Recognizing an Exposed Surface on a Salmonella DUF1076 Protein

A binder that meets a mixed surface of charges, greasy side chains and exposed backbone has to satisfy several kinds of chemistry at once. Each polar group it covers needs a partner to replace the water lost, and each nonpolar patch needs a matching shape. This is the problem posed by a DUF1076 domain-containing protein from Salmonella enterica, approached here with a helical minibinder of 66 residues. All structures and binding effects are computed, not measured.

Target sequence: MQSDIMRSQLHKKIEEFSFPVDTEGFLCAEEYLKCPITLDVPKNGVFVKVSSQSDVCCLFDKDALLNLVRQELKHPLSREPISMDMIVRKRDCYFNTSREKFTSI

Starting binder sequence: SKEDEMDILAQFKRSFLDFAKTKSERTYRELRRWLLRQRKRWADSPLVVAVIDEYLKAIDEIMRNQ

Backbone model:
């Protein structure tokens, strides 16, 4: 169970690390920019690791992710709780063409 | 903006490093096409254009030497 302090910290980090999505600014097909929750390319997005133990990231719609965290729901792919270290900066993620996935550094 | 320039420059670097791991023809073609599109998008930024031109030269030379 996440504490109210943790949820507040997650909210702040999601807001801080979110960005307006520029689809042409990433070397990937648009398919890879679709949020796992909304199934559309977000207007404002944030990169989230699939799990705390993975360098693989997905782009999430900011508002959908905030709602997921507020409801204490788990990451849709890994079924892990969203933790602080899973929220990563735009500049730290890139599309790895050989793996066909976003990865964090 | 300056922050936007820094963000796209970081993407160029990461995409180049990804290409350099395998040096595959497919990744080369994808990166080259994308860099040319970025060159058009960022035509008003001499810094970004100069960096793109250096990456284009580097990836072309890598493939020529294979």

The binder's first helix lies along the target stretch from K90 to T97 and also reaches G25 and F26. Its second helix faces the target from D22 to L27. Each variant is built on, and compared with, the best design so far, and all changes are to the binder.

The first variant combines D7E and K21A. Binder D7 forms salt bridges with target K90 and R91, while K21 only grazes target Y94. Predicted binding is reduced, and the starting design stays. The variant has no reliable modelled position on the target, so the cause is uncertain. Glutamate keeps the charge, but its extra methylene may misplace it.

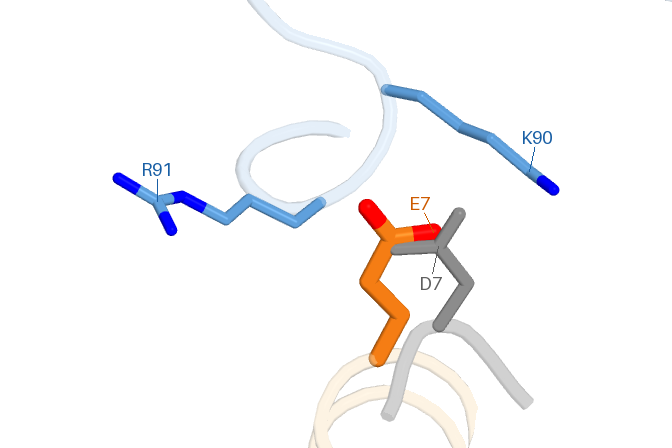
D7E beside target K90 and R91, with the old side chain gray, the new one orange and target residues blue. Dashes in these pictures mark polar contacts in a single prediction; some don't hold up in repeat predictions, and the text doesn't count them.

Next come L31A and R41K. Binder L31 rests against target L27, and R41 pairs with target D22 and E24 while hydrogen bonding to the E24 backbone. This is expected to be a much weaker binder and is set aside. No dependable pose emerges. Alanine offers less nonpolar surface, and lysine lacks the broad guanidinium group that can serve several acceptors, so either could be responsible.

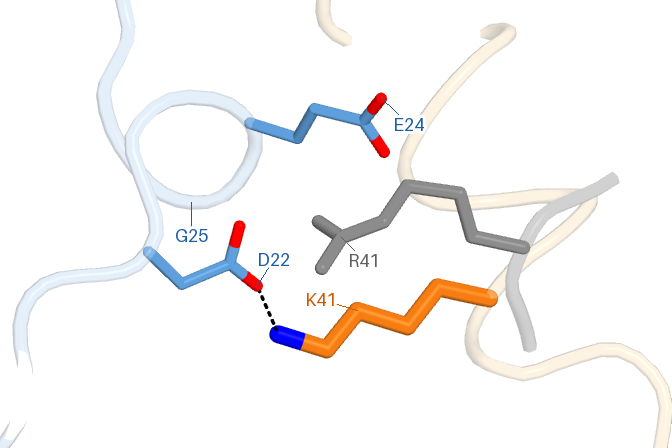
R41K with target D22, E24 and G25.

R14I and L31F alter the binder residues that lie against target Y94 and I105, and against target L27, respectively. The pair is predicted to impair binding and is dropped. Isoleucine keeps the contacts of the arginine, but phenylalanine only brushes L27. Binder W34 and R37 gain backbone hydrogen bonds, while D7 leaves target K90 and I8 leaves target G25, suggesting that the binder shifts to accommodate the new shapes.

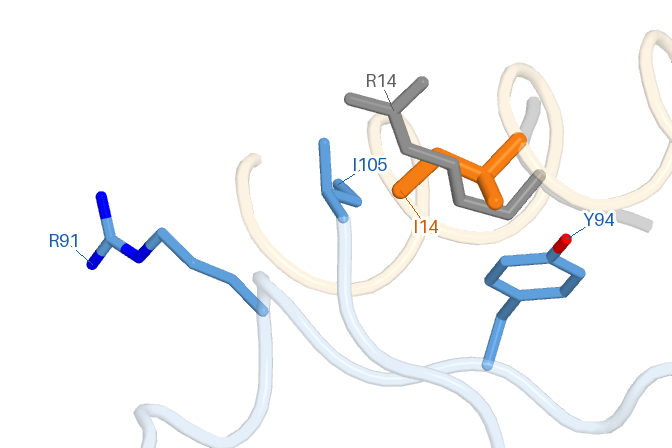
R14I with target R91, Y94 and I105.

Another variant carries E3Y, where the binder makes only glancing contact with target R91, and D7N, at the aspartate paired with target K90 and R91. A large loss of affinity is predicted, so neither is kept. The complex cannot be modelled with confidence. Both changes remove negative charge near a basic patch, which plausibly weakens the attraction.

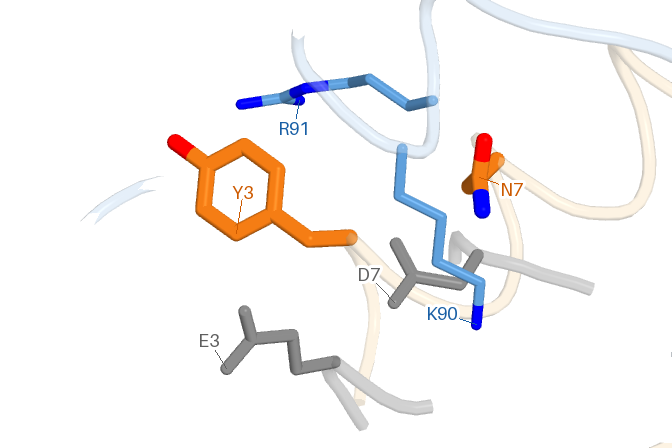
D7N and E3Y near target K90 and R91.

Q11Y and R41N follow. Binder Q11 lies against target F26 and hydrogen bonds to the backbone of target C93, while R41 engages target D22 and E24. The combination is computed to be strongly unfavorable and is discarded. With no trustworthy pose, one can only infer that tyrosine is too bulky, or that asparagine, short and neutral, cannot stand in for arginine.

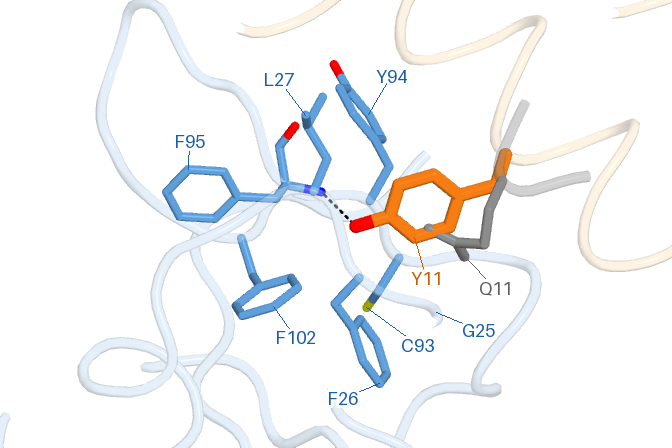
Q11Y among target residues including F26, C93 and Y94.

E30D shortens a binder side chain that skims target L27 and T97, and L31R replaces the leucine against target L27. Predicted binding is greatly reduced, and the starting design again remains. The variant finds no convincing placement. A charge beside a nonpolar side chain is a likely cost, although E30D may contribute.

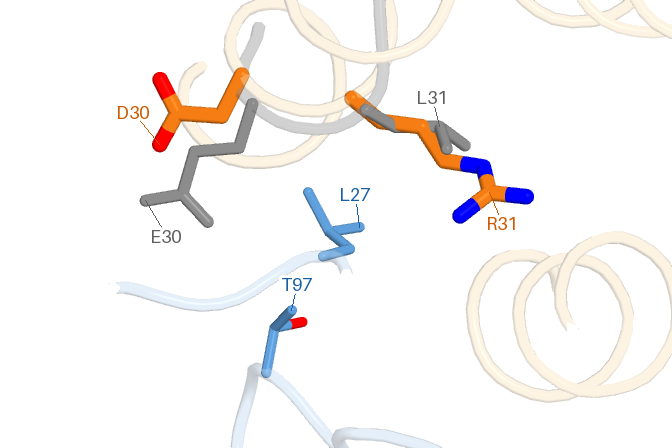
L31R and E30D, overlaid on the earlier design's pose, with target L27 and T97.

The next pair is I8Q and I59A. Binder I8 lies against target G25, whereas I59, in the third helix, has no lasting target contact. The result is expected to be a stronger binder and becomes the best design so far. Q8 stays against G25 and adds a hydrogen bond to its backbone. Binder Q11 gains a bond to the target K90 backbone and S15 meets target L27, although D7 loses its salt bridge to K90 and A10 leaves target R91. Glycine leaves the backbone accessible, which may suit an amide, but the effect of I59A cannot be separated.

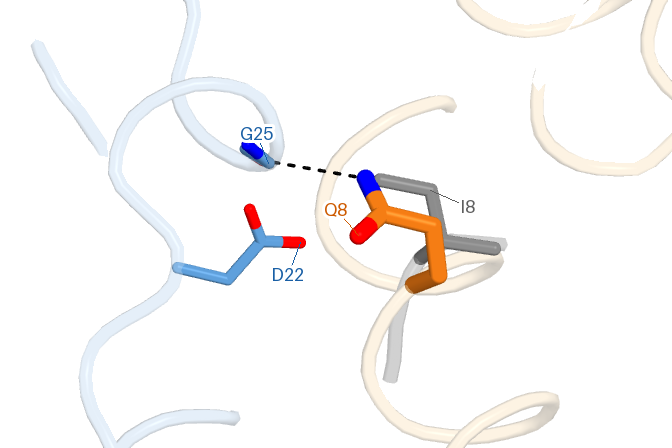
I8Q with target D22 and G25.

On this new background come Q11L and T27S. Binder Q11 now bonds to the backbone of both target K90 and C93, and T27 lightly touches target T97. These changes are expected to reduce affinity sharply and are not retained. No reliable pose is found. Leucine could cover target F26, but its side chain cannot hydrogen bond and may leave backbone groups without partners.

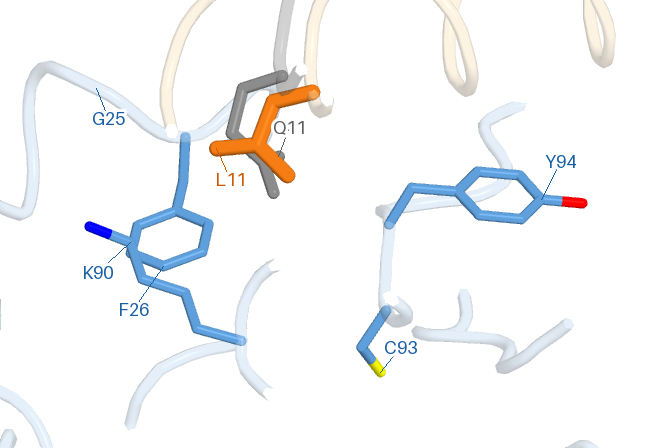
Q11L with target G25, F26, K90, C93 and Y94.

T27S, at the marginal contact with target T97, is also tried with Q8E, which alters the binder amide bonded to target G25. Predicted binding falls steeply, so the pair is rejected. Again the placement is uncertain. Glutamate cannot donate a hydrogen bond and brings negative charge near target D22, but T27S, shared with the preceding variant, is also suspect.

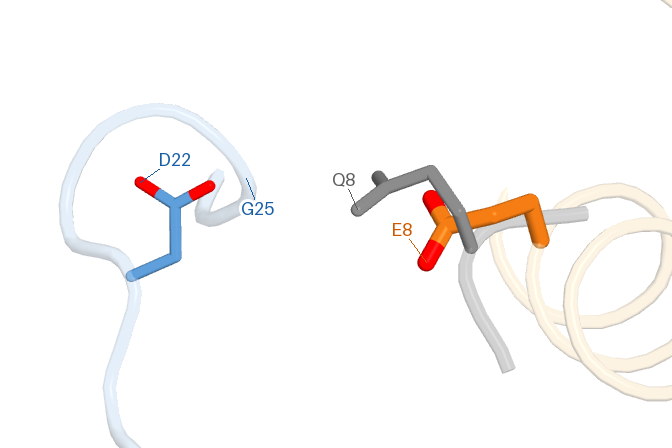
Q8E near target D22 and G25.

E3N and L31M change the binder's slight contact with target R91 and its packing against target L27. The variant is expected to be a weaker binder and is left behind. Both new residues keep those contacts, yet binder Q11 loses its bond to target K90 and S15 separates from L27. The local contacts do not readily explain the result.

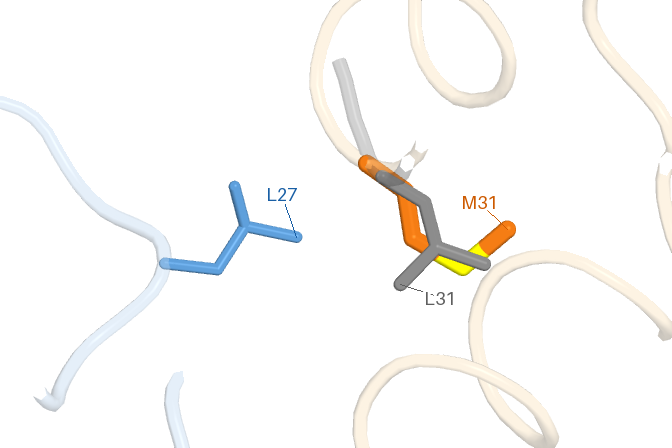
L31M against target L27.

D18E is then combined with L31N. Binder D18 nestles against target N96 and T97, hydrogen bonding to both the backbone and side chain of T97, while L31 covers target L27. This is computed to be unfavorable and is not adopted. E18 bonds to target S98 instead, N31 scarcely reaches L27, and binder S15 loses L27 too. The longer acid appears to overshoot its site, and asparagine is probably a poor partner for leucine.

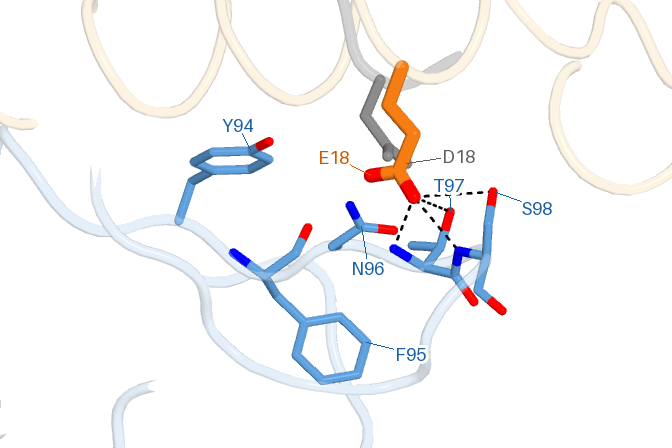
D18E along the target segment from Y94 to S98.

Q8E returns, at the bond to target G25, now with E30Q, at a binder residue that grazes target L27. The pair is predicted to impair binding and is dropped. Q30 sits closer against L27, and binder W34 and R37 gain backbone bonds, but E8 abandons G25 and merely brushes target K90. Binder D7, Q11 and S15 also lose packing. A second decline with Q8E, this time without T27S, strengthens the inference that an acid is unsuitable here.

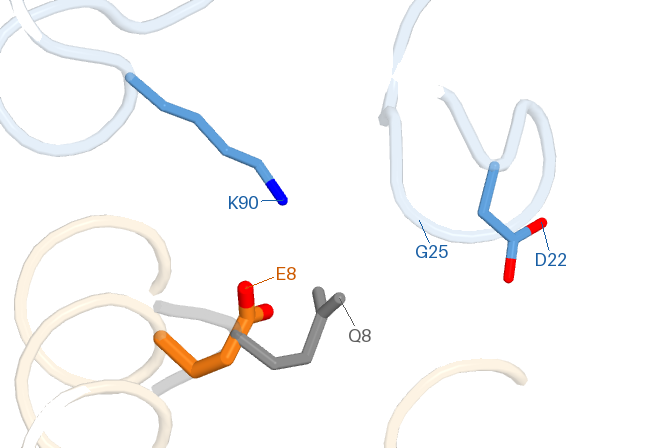
Q8E with target D22, G25 and K90.

Q8R and D18H replace the binder residues that hydrogen bond to target G25 and T97. A much weaker binder is expected, and the best design so far is unchanged. No credible pose is available. Both side chains are larger than those they replace and may disturb closely spaced polar contacts.

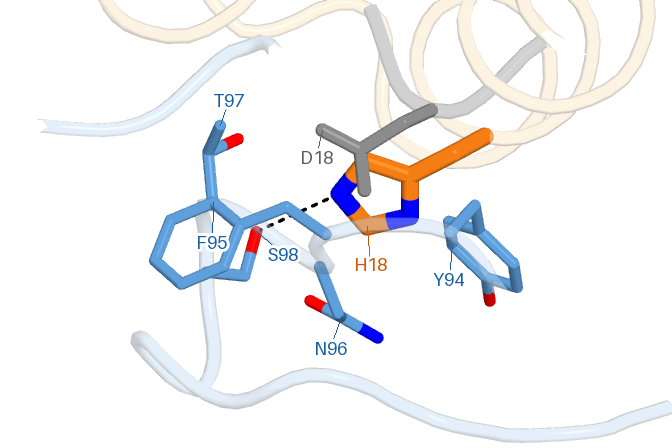
D18H beside target residues Y94 to S98.

R14H comes with T27I. Binder R14 lies across target Y94 and I105, and T27 is just within reach of target T97. Together they are expected to enhance affinity, and both are carried forward. H14 keeps the packing and adds a hydrogen bond to the target R91 backbone, while I27 makes fuller contact with T97. Binder A10 regains R91, and R37 takes over the salt bridge to target E24 from R41. The compact polar ring and the larger nonpolar side chain could each help.

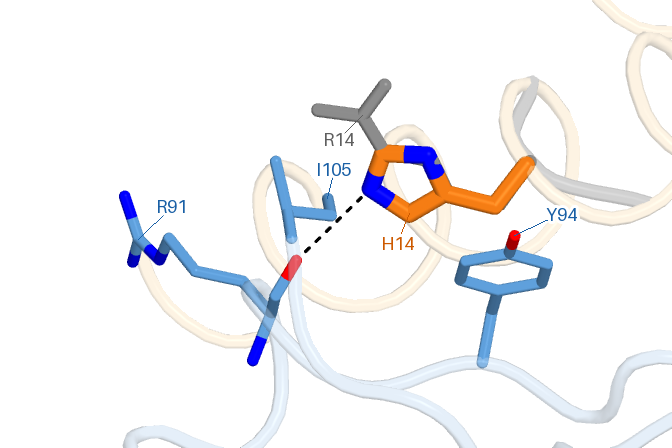
R14H with target R91, Y94 and I105.

F12M and I52A, in the binder's first and third helices, involve residues with no persistent target contact. Predicted binding is improved, making this the best design so far. Neither new residue engages the target. Binder W34 gains a bond to the target F26 backbone, while D7 and Q8 lose some packing but keep their polar interactions. The contacts offer little explanation; the helices may settle differently against one another.

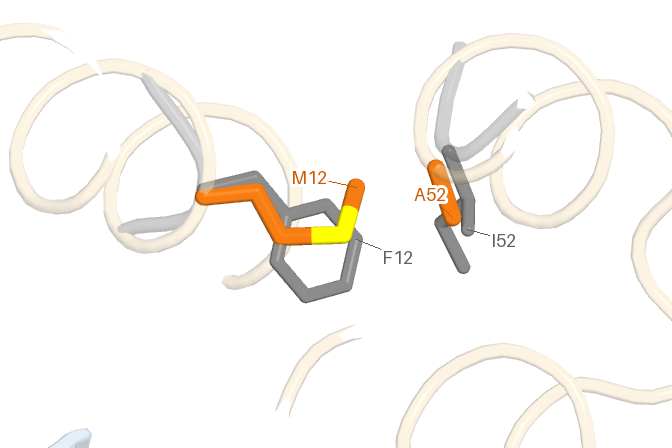
F12M and I52A, with no target residue close enough to be drawn.

Q8H and H14F alter the binder residues bonded to the backbone at target G25 and R91. They are expected to reduce affinity and are not kept. H8 only skims G25, and F14 still covers target Y94 and I105 but cannot bond to R91. Binder E3 gains a salt bridge to R91, which apparently does not make up for the lost hydrogen bonds.

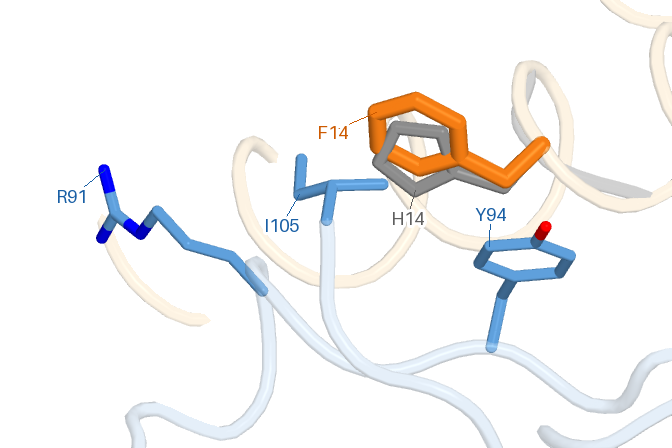
H14F with target R91, Y94 and I105.

D7R reverses the charge paired with target R91, and A10I enlarges a binder residue resting against the same arginine. The variant is computed to be highly unfavorable and is discarded. Its pose is unresolved, but repulsion from target K90 and R91, or crowding by isoleucine, would be reasonable causes.

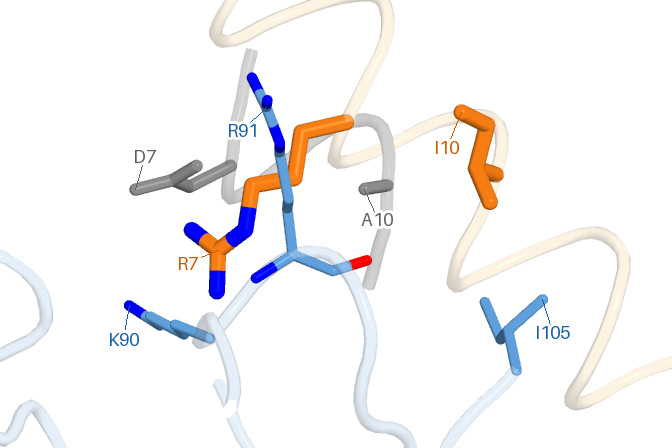
D7R and A10I near target K90, R91 and I105.

Q11N and H14Y change the binder residues bonded to the backbone at target K90 and C93, and at R91. Predicted binding drops markedly, so both are rejected. N11 bonds to target G25 instead, and binder Q8 loses its own bond there. Y14 keeps the packing on target Y94 and I105 without the bond to R91. Binder I27 reaches target S98, but A10 and S15 lose contact. Asparagine seems too short to preserve the network, and tyrosine does not reproduce the bonding of histidine.

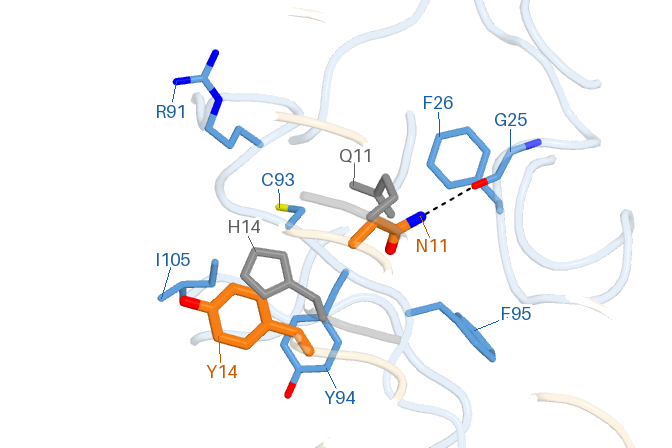
Q11N and H14Y among target residues including G25, F26, R91, C93 and Y94.

Q8L replaces the binder amide bonded to target G25, and K21M alters a residue at the fringe of target Y94. The pair is predicted to impair binding severely and is not retained. Neither new side chain holds a target contact, and binder Q11 loses its bonds to target K90 and C93, despite gains at binder D7, I27 and W34. Q8 may help hold its neighbor in register, although K21M could share in the loss.

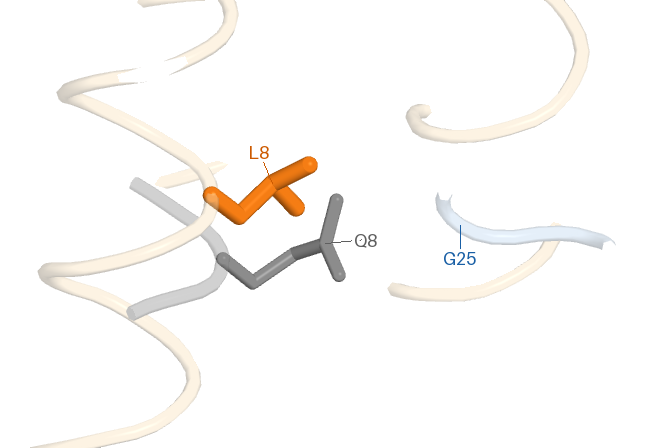
Q8L beside target G25.

The best design overall carries I8Q, F12M, R14H, T27I, I52A and I59A. It is expected to be a much stronger binder than the starting design, and its interface is modelled with confidence.

Final binder sequence: SKEDEMDQLAQMKHSFLDFAKTKSERIYRELRRWLLRQRKRWADSPLVVAVADEYLKAADEIMRNQ

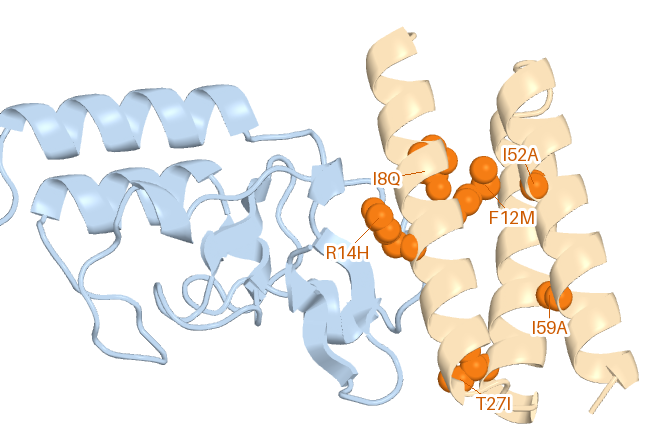
The final complex, with the target pale blue, the binder pale orange and the side chains that differ from the start as orange spheres.

The predictions favor a binder that hydrogen bonds to this target's exposed backbone with side chains of the appropriate reach. Glutamine at binder position 8 serves target G25, glutamine at 11 serves K90 and C93, histidine at 14 serves R91, and aspartate at 18 serves T97. Binder W34 and Q38, never varied, add backbone bonds around target E24. Complementary charges flank these contacts, with binder D7 facing target R91 and binder R41 facing D22 and E24. Nonpolar packing is favored from binder L31 and W34 against target L27, and from binder I27 against target T97.

Because changes come in pairs, individual preferences remain inferences. The predictions nevertheless argue against removing or reversing the charge at binder position 7, replacing R41 or L31, placing an acid at position 8, or giving up the backbone hydrogen bonds of positions 8, 11, 14 and 18 for extra bulk or nonpolar surface.